The target is the cell division protein SepF from Corynebacterium glutamicum.

Target sequence: MSYQSTIVPVELHSFEDAQVIGGAFRDGDAVVFDMSLLSREEARRIVDFAAGLCFALRGKMQKIDSVTFAVVPELSNISTSELERAARIR

Starting nanobody (numbered sequentially, not by an antibody scheme): QVQLVESGGGLVQAEGSLRLSCLVSGDTFSRALLGWYRQAPGKQREFVARIFRGDSTFYADSVRGRFTISKDNSKKTLYLQMGSLQPEDTAVYYCRLISWGSYWGQGTQVTVSS

A model of the two together, with the target as the first chain:
Amino acid sequence: MSYQSTIVPVELHSFEDAQVIGGAFRDGDAVVFDMSLLSREEARRIVDFAAGLCFALRGKMQKIDSVTFAVVPELSNISTSELERAARIR
Amino acid sequence: QVQLVESGGGLVQAEGSLRLSCLVSGDTFSRALLGWYRQAPGKQREFVARIFRGDSTFYADSVRGRFTISKDNSKKTLYLQMGSLQPEDTAVYYCRLISWGSYWGQGTQVTVSS
């Protein structure tokens, strides 16, 4: 079955939830992740993980607000406003 | 390896209800991001609903207030309760599990007649 990329919003509860970012992004989705439940150190680790993931997979990372970031595949045509809407719906 | 099997689809009259189930085999059900997607004829697949860790849910605008996603960790089963169904809800519905990998079921057809 063919699949077109979507936006996957997720609220992270711990560093182990990085797997959800990785799994969705590797499959071609944009991922909007909320880090409001994480400690400052866990959030930093998540952002570093996401930045590495973007570098490896040719994605872009965007900051939505102080606790919410997105990773977007290189070939995606998802707009910044769509990412912001996904973050608010979460 | 993870396998997902949907059930509960069928033909229903407008304003009717259906409950879809997705049985998941393999590990990591309780901590995975679980969701439902659908694909109508001639359209691209679209997001319907997701649940994460049992209490973090969200819905596409087109189904909010009519559909309810839930899960039972002991039965490793994801559910979608669909109410107030309309002909535009006609689609193949897919369940999805996301962890380190992303896995899809084969889909279950839902047809809503007017």
């Amino acid at each position: 079955m063919s699949y077109q990329s979507t936006i996957v919003p997720v609220e992270l509860h711990s560093f182990e939830d990085a797997q959800v970012i990785g799994g969705a992004f590797r499959d071609g989705d944009a991922v909007v992740f909320d880090m409001s439940l994480l400690s400052r150190e866990e959030a930093r680790r998540i952002v570093d993980f996401a930045a590495g993931l973007c570098f490896a997979l040719r994605g872009k990372m965007q900051k939505i607000d102080s606790v919410t970031f997105a990773v977007v595949p290189e070939l995606s045509n998802i707009s910044t406003s769509e990412l912001e809407r996904a973050a608010r719906i979460r | 390896q993870v396998q997902l099997v949907e059930s509960g689809g069928g033909l229903v009259q407008a304003e009717g209800s259906l409950r879809l189930s997705c049985l998941v085999s393999g590990d990591t059900f309780s901590r995975a991001l679980l969701g439902w997607y659908r694909q109508a004829p001639g359209k691209q697949r679209e997001f319907v609903a997701r649940i994460f860790r049992g209490d973090s849910t969200f819905y596409a605008d087109s189904v909010r207030g009519r559909f309810t996603i839930s899960k039972d960790n002991s039965k490793k089963t994801l559910y979608l309760q669909m109410g107030s169904l309309q002909p535009e809800d006609t689609a193949v519905y897919y369940c999805r599990l996301i962890s380190w990998g992303s896995y899809w079921g084969q889909g279950t057809q839902v047809t809503v007649s007017s």

All structures and changes in binding described here are predictions, not measurements.

## Mutant 1

In the binder mutant F58→R/R96→D, F58 originally rests against target P9 and I89, while R96 hydrogen-bonds to target Y3 and forms salt bridges with D27 and D29. The pair is strongly disfavored by the calculation, and no reliable complex emerges. Placing an aspartate beside two carboxylates is a likely cause, though the mutations are not separated. The starting design remains the running best.

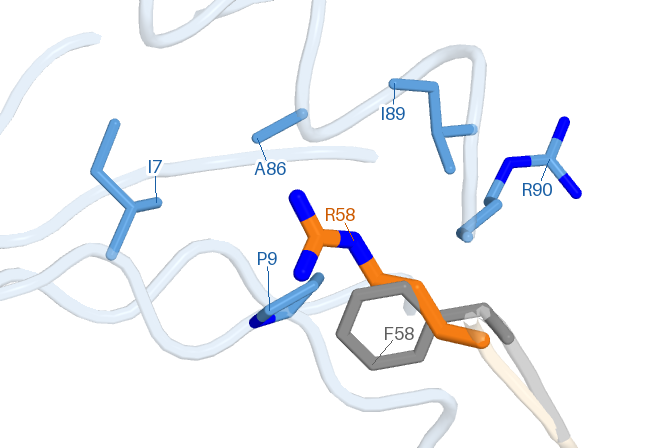
F58→R, overlaid on the earlier pose near target P9, I89 and R90, with the old side chain gray, the new orange and target residues blue. Dashes in these pictures mark polar contacts in a single prediction; the text goes by what most predictions agree on, which may be fewer bonds.

## Mutant 2

R53→K/F58→W replaces an arginine that touches target H13 and pairs with D17, along with the phenylalanine on target P9 and I89. Predicted affinity increases, making this the running best. K53 now pairs with both target E16 and D17, and W58 covers target P9, V10 and R90, although binder W100 loses its hydrogen bond to target Q19. Either the added salt bridge or the broader ring could be responsible.

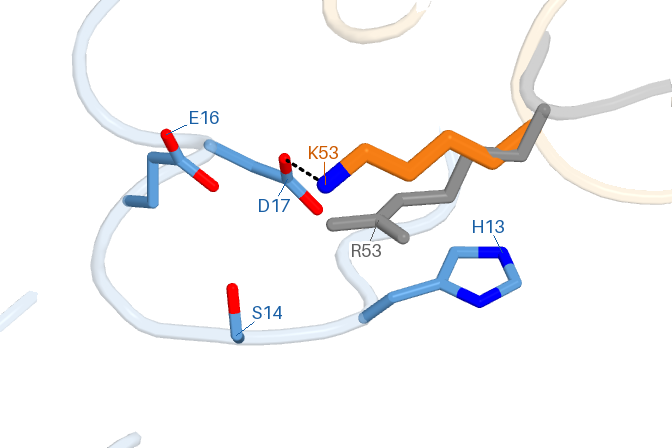
R53→K beside target H13, E16 and D17.

## Mutant 3

K53→V exchanges the lysine contacting target H13, E16 and D17 for a short hydrocarbon. The mutant underperforms in silico. Valine keeps only the H13 contact. Binder R31 picks up target D17, but this apparently cannot replace a positive charge at position 53.

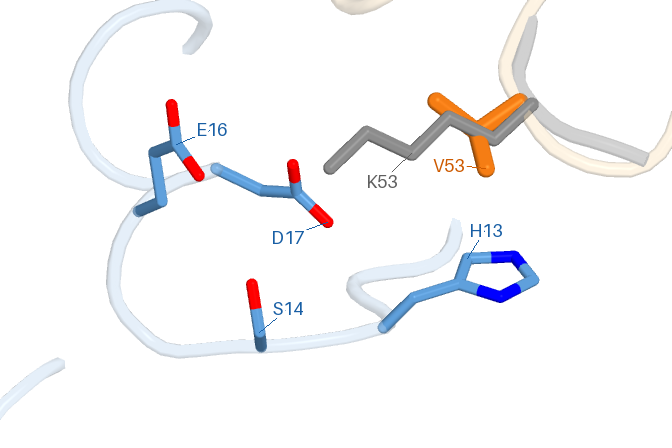
K53→V beside target H13, E16 and D17.

## Mutant 4

F52→V/R96→I alters the ring lying on target V10, D17 and V20 and the arginine paired with target D27 and D29. Predicted affinity decreases sharply, and the binder cannot be placed with confidence. Lost aromatic packing and lost charge pairing may both contribute.

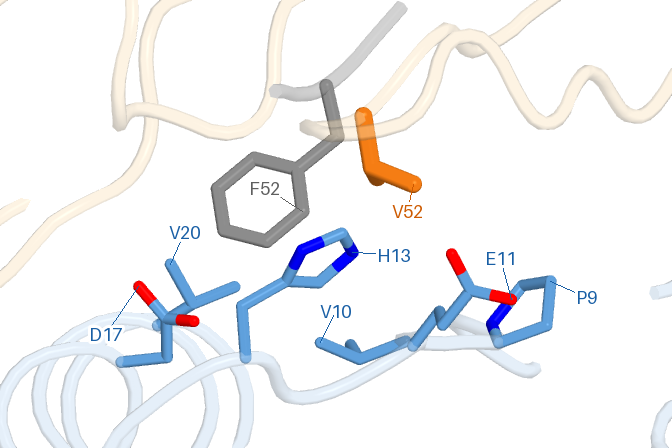
F52→V near target V10, D17 and V20.

## Mutant 5

I98→L moves the branch point of a side chain seated on V20, G23 and A24 of a target helix. The calculation disfavors it. Leucine keeps A24 and reaches target V8 but leaves V20 and G23, suggesting that shape matters here as well as hydrophobicity.

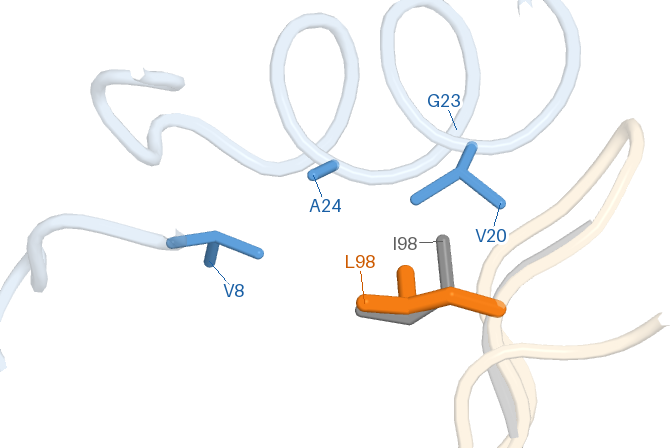
I98→L among target V8, V20, G23 and A24.

## Mutant 6

T57→I changes a threonine that only grazes target R90. Predicted affinity decreases. Isoleucine finds no lasting partner, while binder R31 loses its packing against target E16 and binder K53 its salt bridge to the same residue. The effect may be indirect, through a shift in the CDR2 loop.

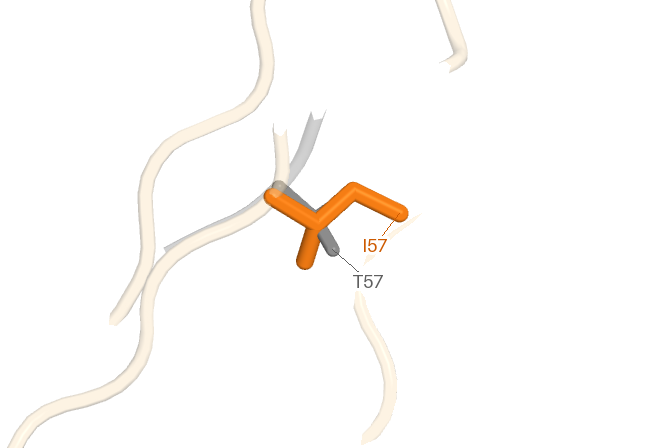
T57→I, with no target residue near enough to draw.

## Mutant 7

In R31→K/F52→Y/S56→H, the original arginine pairs with target E16, the phenylalanine covers target V10, D17 and V20, and the serine brushes target E11. This mutant underperforms badly in silico. K31 retains its salt bridge, and Y52 and H56 add hydrogen bonds to target D17 and E11, respectively. However, binder K53 loses its packing and its bridge to target E16, so the new bonds may come at the expense of better interactions.

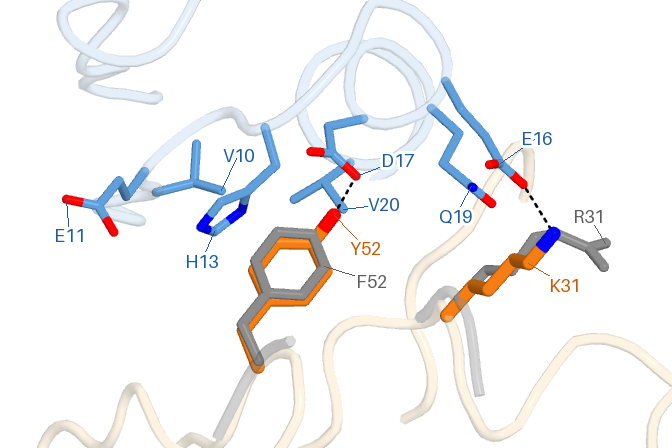
F52→Y and R31→K near target V10, E16, D17 and V20.

## Mutant 8

K53→D/W58→F reverses the charge facing target E16 and D17 and shrinks the ring on target P9, V10 and R90. A large decrease in predicted affinity follows. D53 scarcely reaches target H13, and F58 retains only R90. Repulsion from the acidic pair is plausible, perhaps compounded by reduced packing.

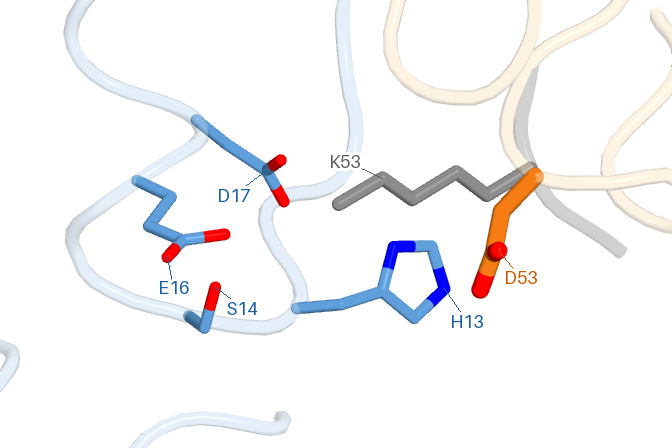
K53→D beside target H13, E16 and D17.

## Mutant 9

S56→D replaces the serine at the edge of target E11. It is disfavored by the calculation. The new carboxylate sits close to that of E11, and binder K53 loses its bridge to target E16. Like charges probably unsettle the loop.

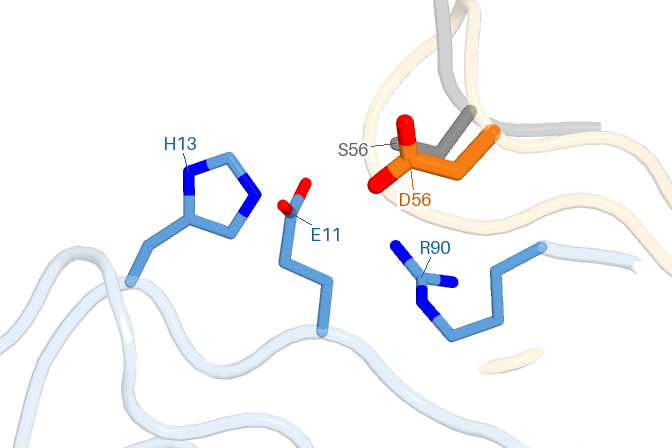
S56→D near target E11, H13 and R90.

## Mutant 10

K53→R/S99→Q changes the lysine bridging target E16 and D17 and a serine skimming target Q19, V20 and G23. The result underperforms the running best in silico. Q99 remains as peripheral as serine, while R53 pairs only with D17, hinting that lysine fits this site better.

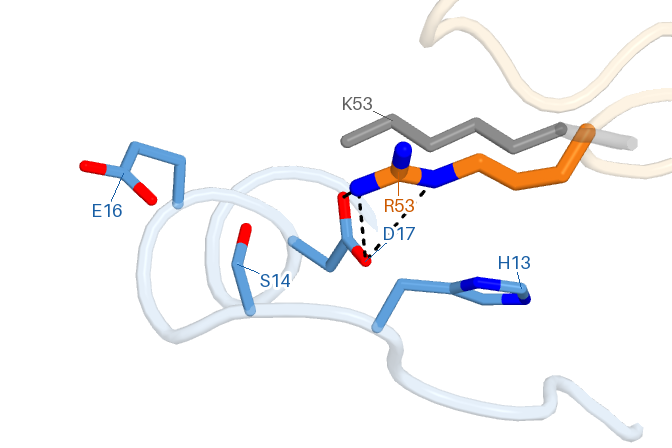
K53→R beside target H13, E16 and D17.

## Mutant 11

K53→V/I98→L/S99→G alters the lysine at target E16 and D17, the isoleucine on target V20, G23 and A24, and its lightly engaged serine neighbor. Predicted affinity decreases steeply, with no dependable binding arrangement. The first two mutations are each unfavorable alone, and glycine may add unwanted flexibility to CDR3.

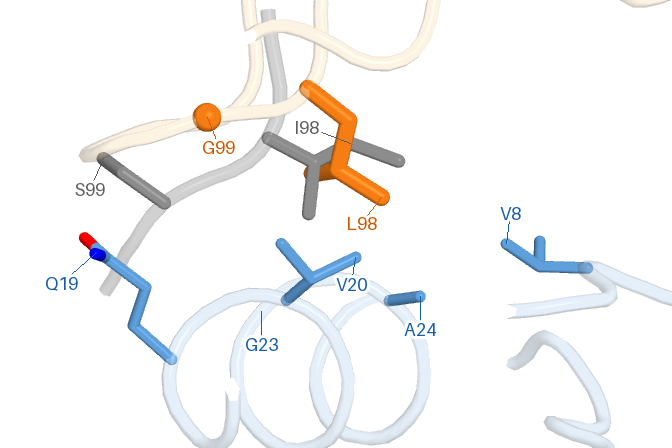
I98→L and S99→G near target Q19, V20, G23 and A24.

## Mutant 12

R96→K keeps the positive charge that pairs with target D27 and D29. It outperforms mutant 2 in silico and becomes the running best. Lysine bridges only D27 but adds a hydrogen bond to target Y3, and binder W100 gains a backbone hydrogen bond to target Q19. The placement of the charge seems to matter more than the number of salt bridges.

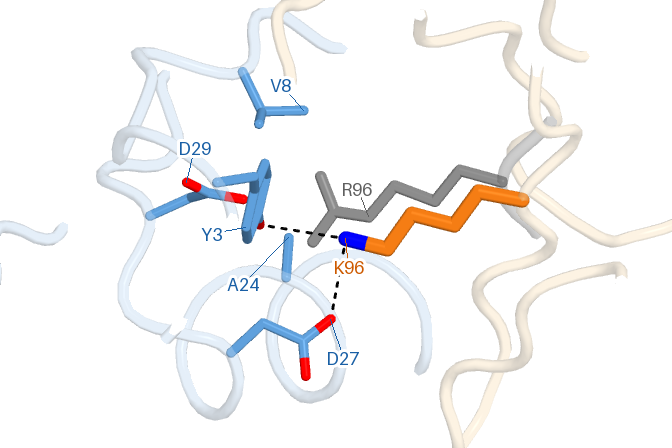
R96→K near target Y3, D27 and D29.

## Mutant 13

R50→K/W100→Y/S102→A involves three separate sites. R50 contacts target T6 and V8; W100 lies against target Q19 and F49, with backbone hydrogen bonds to Q19 and R26; and S102 hydrogen-bonds to target D27. The calculation heavily disfavors the combination. Without a trustworthy structure the cause is uncertain, but the smaller ring and missing serine hydroxyl are candidates.

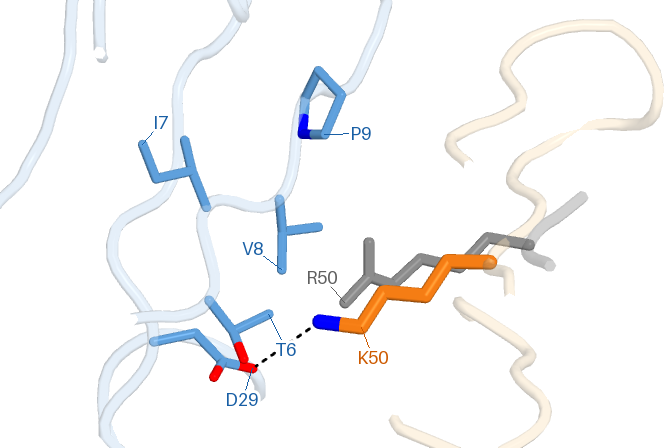
R50→K near target T6, V8 and P9.

## Mutant 14

I98→F/S102→F puts rings in place of the isoleucine on target G23 and A24 and the serine bonded to target D27. In silico, it underperforms by a wide margin. F98 touches only A24, and F102 trades the hydrogen bond for packing against target R26. Despite new backbone hydrogen bonds to R26, this helix face appears to accommodate the added bulk poorly.

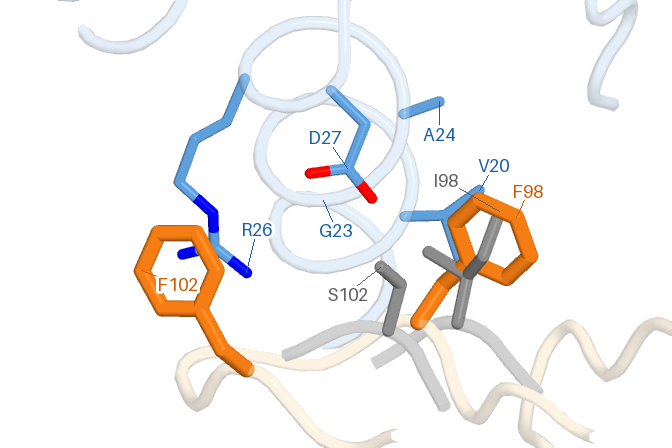
I98→F and S102→F near target G23, A24, R26 and D27.

## Mutant 15

W58→R/S99→D replaces the tryptophan now spanning target P9, V10, I89 and R90 and the serine lightly touching target Q19, V20 and G23. Predicted affinity decreases. R58 keeps only P9 and I89, and D99 gains no partner. Loss of the broad ring may explain this, though the aspartate could also carry a cost.

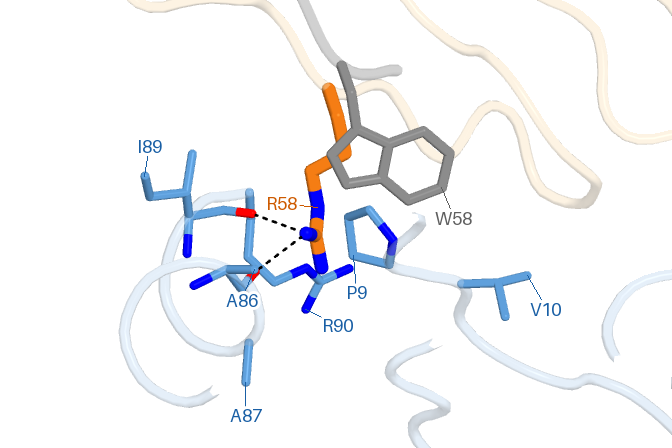
W58→R near target P9, V10, I89 and R90.

## Mutant 16

R31→G/R50→A/S56→N removes one arginine paired with target E16 and another contacting target T6 and V8, and changes the serine near target E11. The mutant is favored by the calculation and becomes the running best. G31 and A50 make little or no contact, but N56 hydrogen-bonds to the backbone of target P9 and E11. Binder Q44 also settles against target Y3 and Q4, and binder F47 against target T6. A neutral amide may suit this strand, and trimming R50 may let the framework approach, but no mutation can be credited alone.

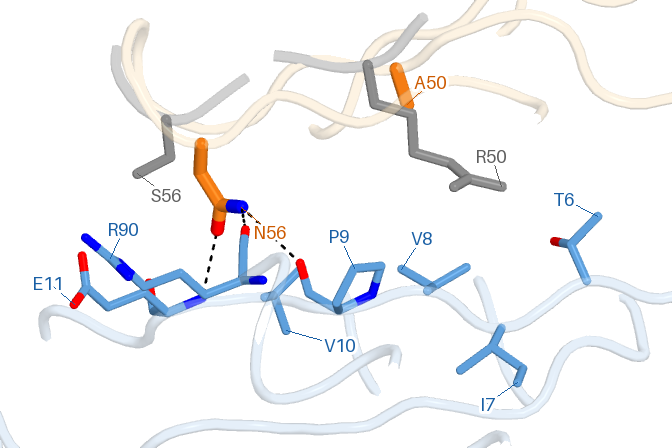
S56→N and R50→A along target T6, V8, P9 and E11.

## What the predictions favor

Mutant 16 is the best design overall, with predicted affinity far above that of the start. It carries R31→G/R50→A/R53→K/S56→N/F58→W/R96→K.

Final sequence: QVQLVESGGGLVQAEGSLRLSCLVSGDTFSGALLGWYRQAPGKQREFVAAIFKGDNTWYADSVRGRFTISKDNSKKTLYLQMGSLQPEDTAVYYCKLISWGSYWGQGTQVTVSS

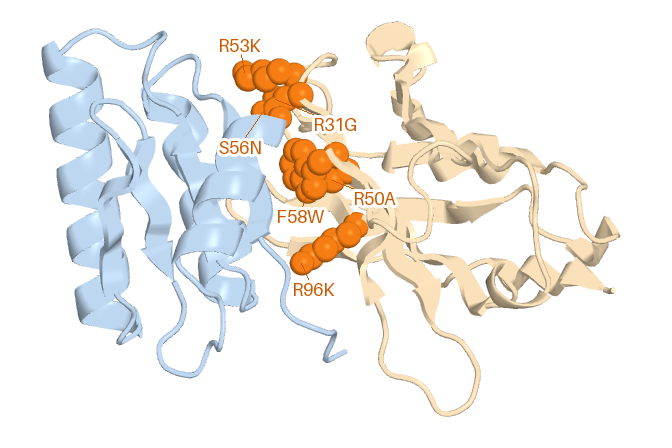
The final complex, with the target pale blue, the binder pale orange and side chains that differ from the start as orange spheres.

Against SepF, the predictions favor positive charges, preferably lysines, at binder positions 53 and 96, facing target D17 and D27. Nonpolar packing comes from binder F52 on target V10 and V20, W58 on target V8 and P9, and a β-branched I98 on target G23 and A24. Binder N56 offers a neutral amide to the target strand's backbone, W100 covers target Q19 and F49, and S102 supplies a small hydroxyl to target D27, while framework residues surround target Y3. The evidence for F52, N56, W58, W100 and S102 rests on contacts and combined mutations, so it is less direct.

The calculations argue against removing or reversing the charge at binder position 53 or 96, placing an acid at 56 or isoleucine at 57, reshaping I98, and crowding positions 98 and 102 with rings. Extra hydrogen bonds do not ensure higher predicted affinity when neighboring contacts are lost.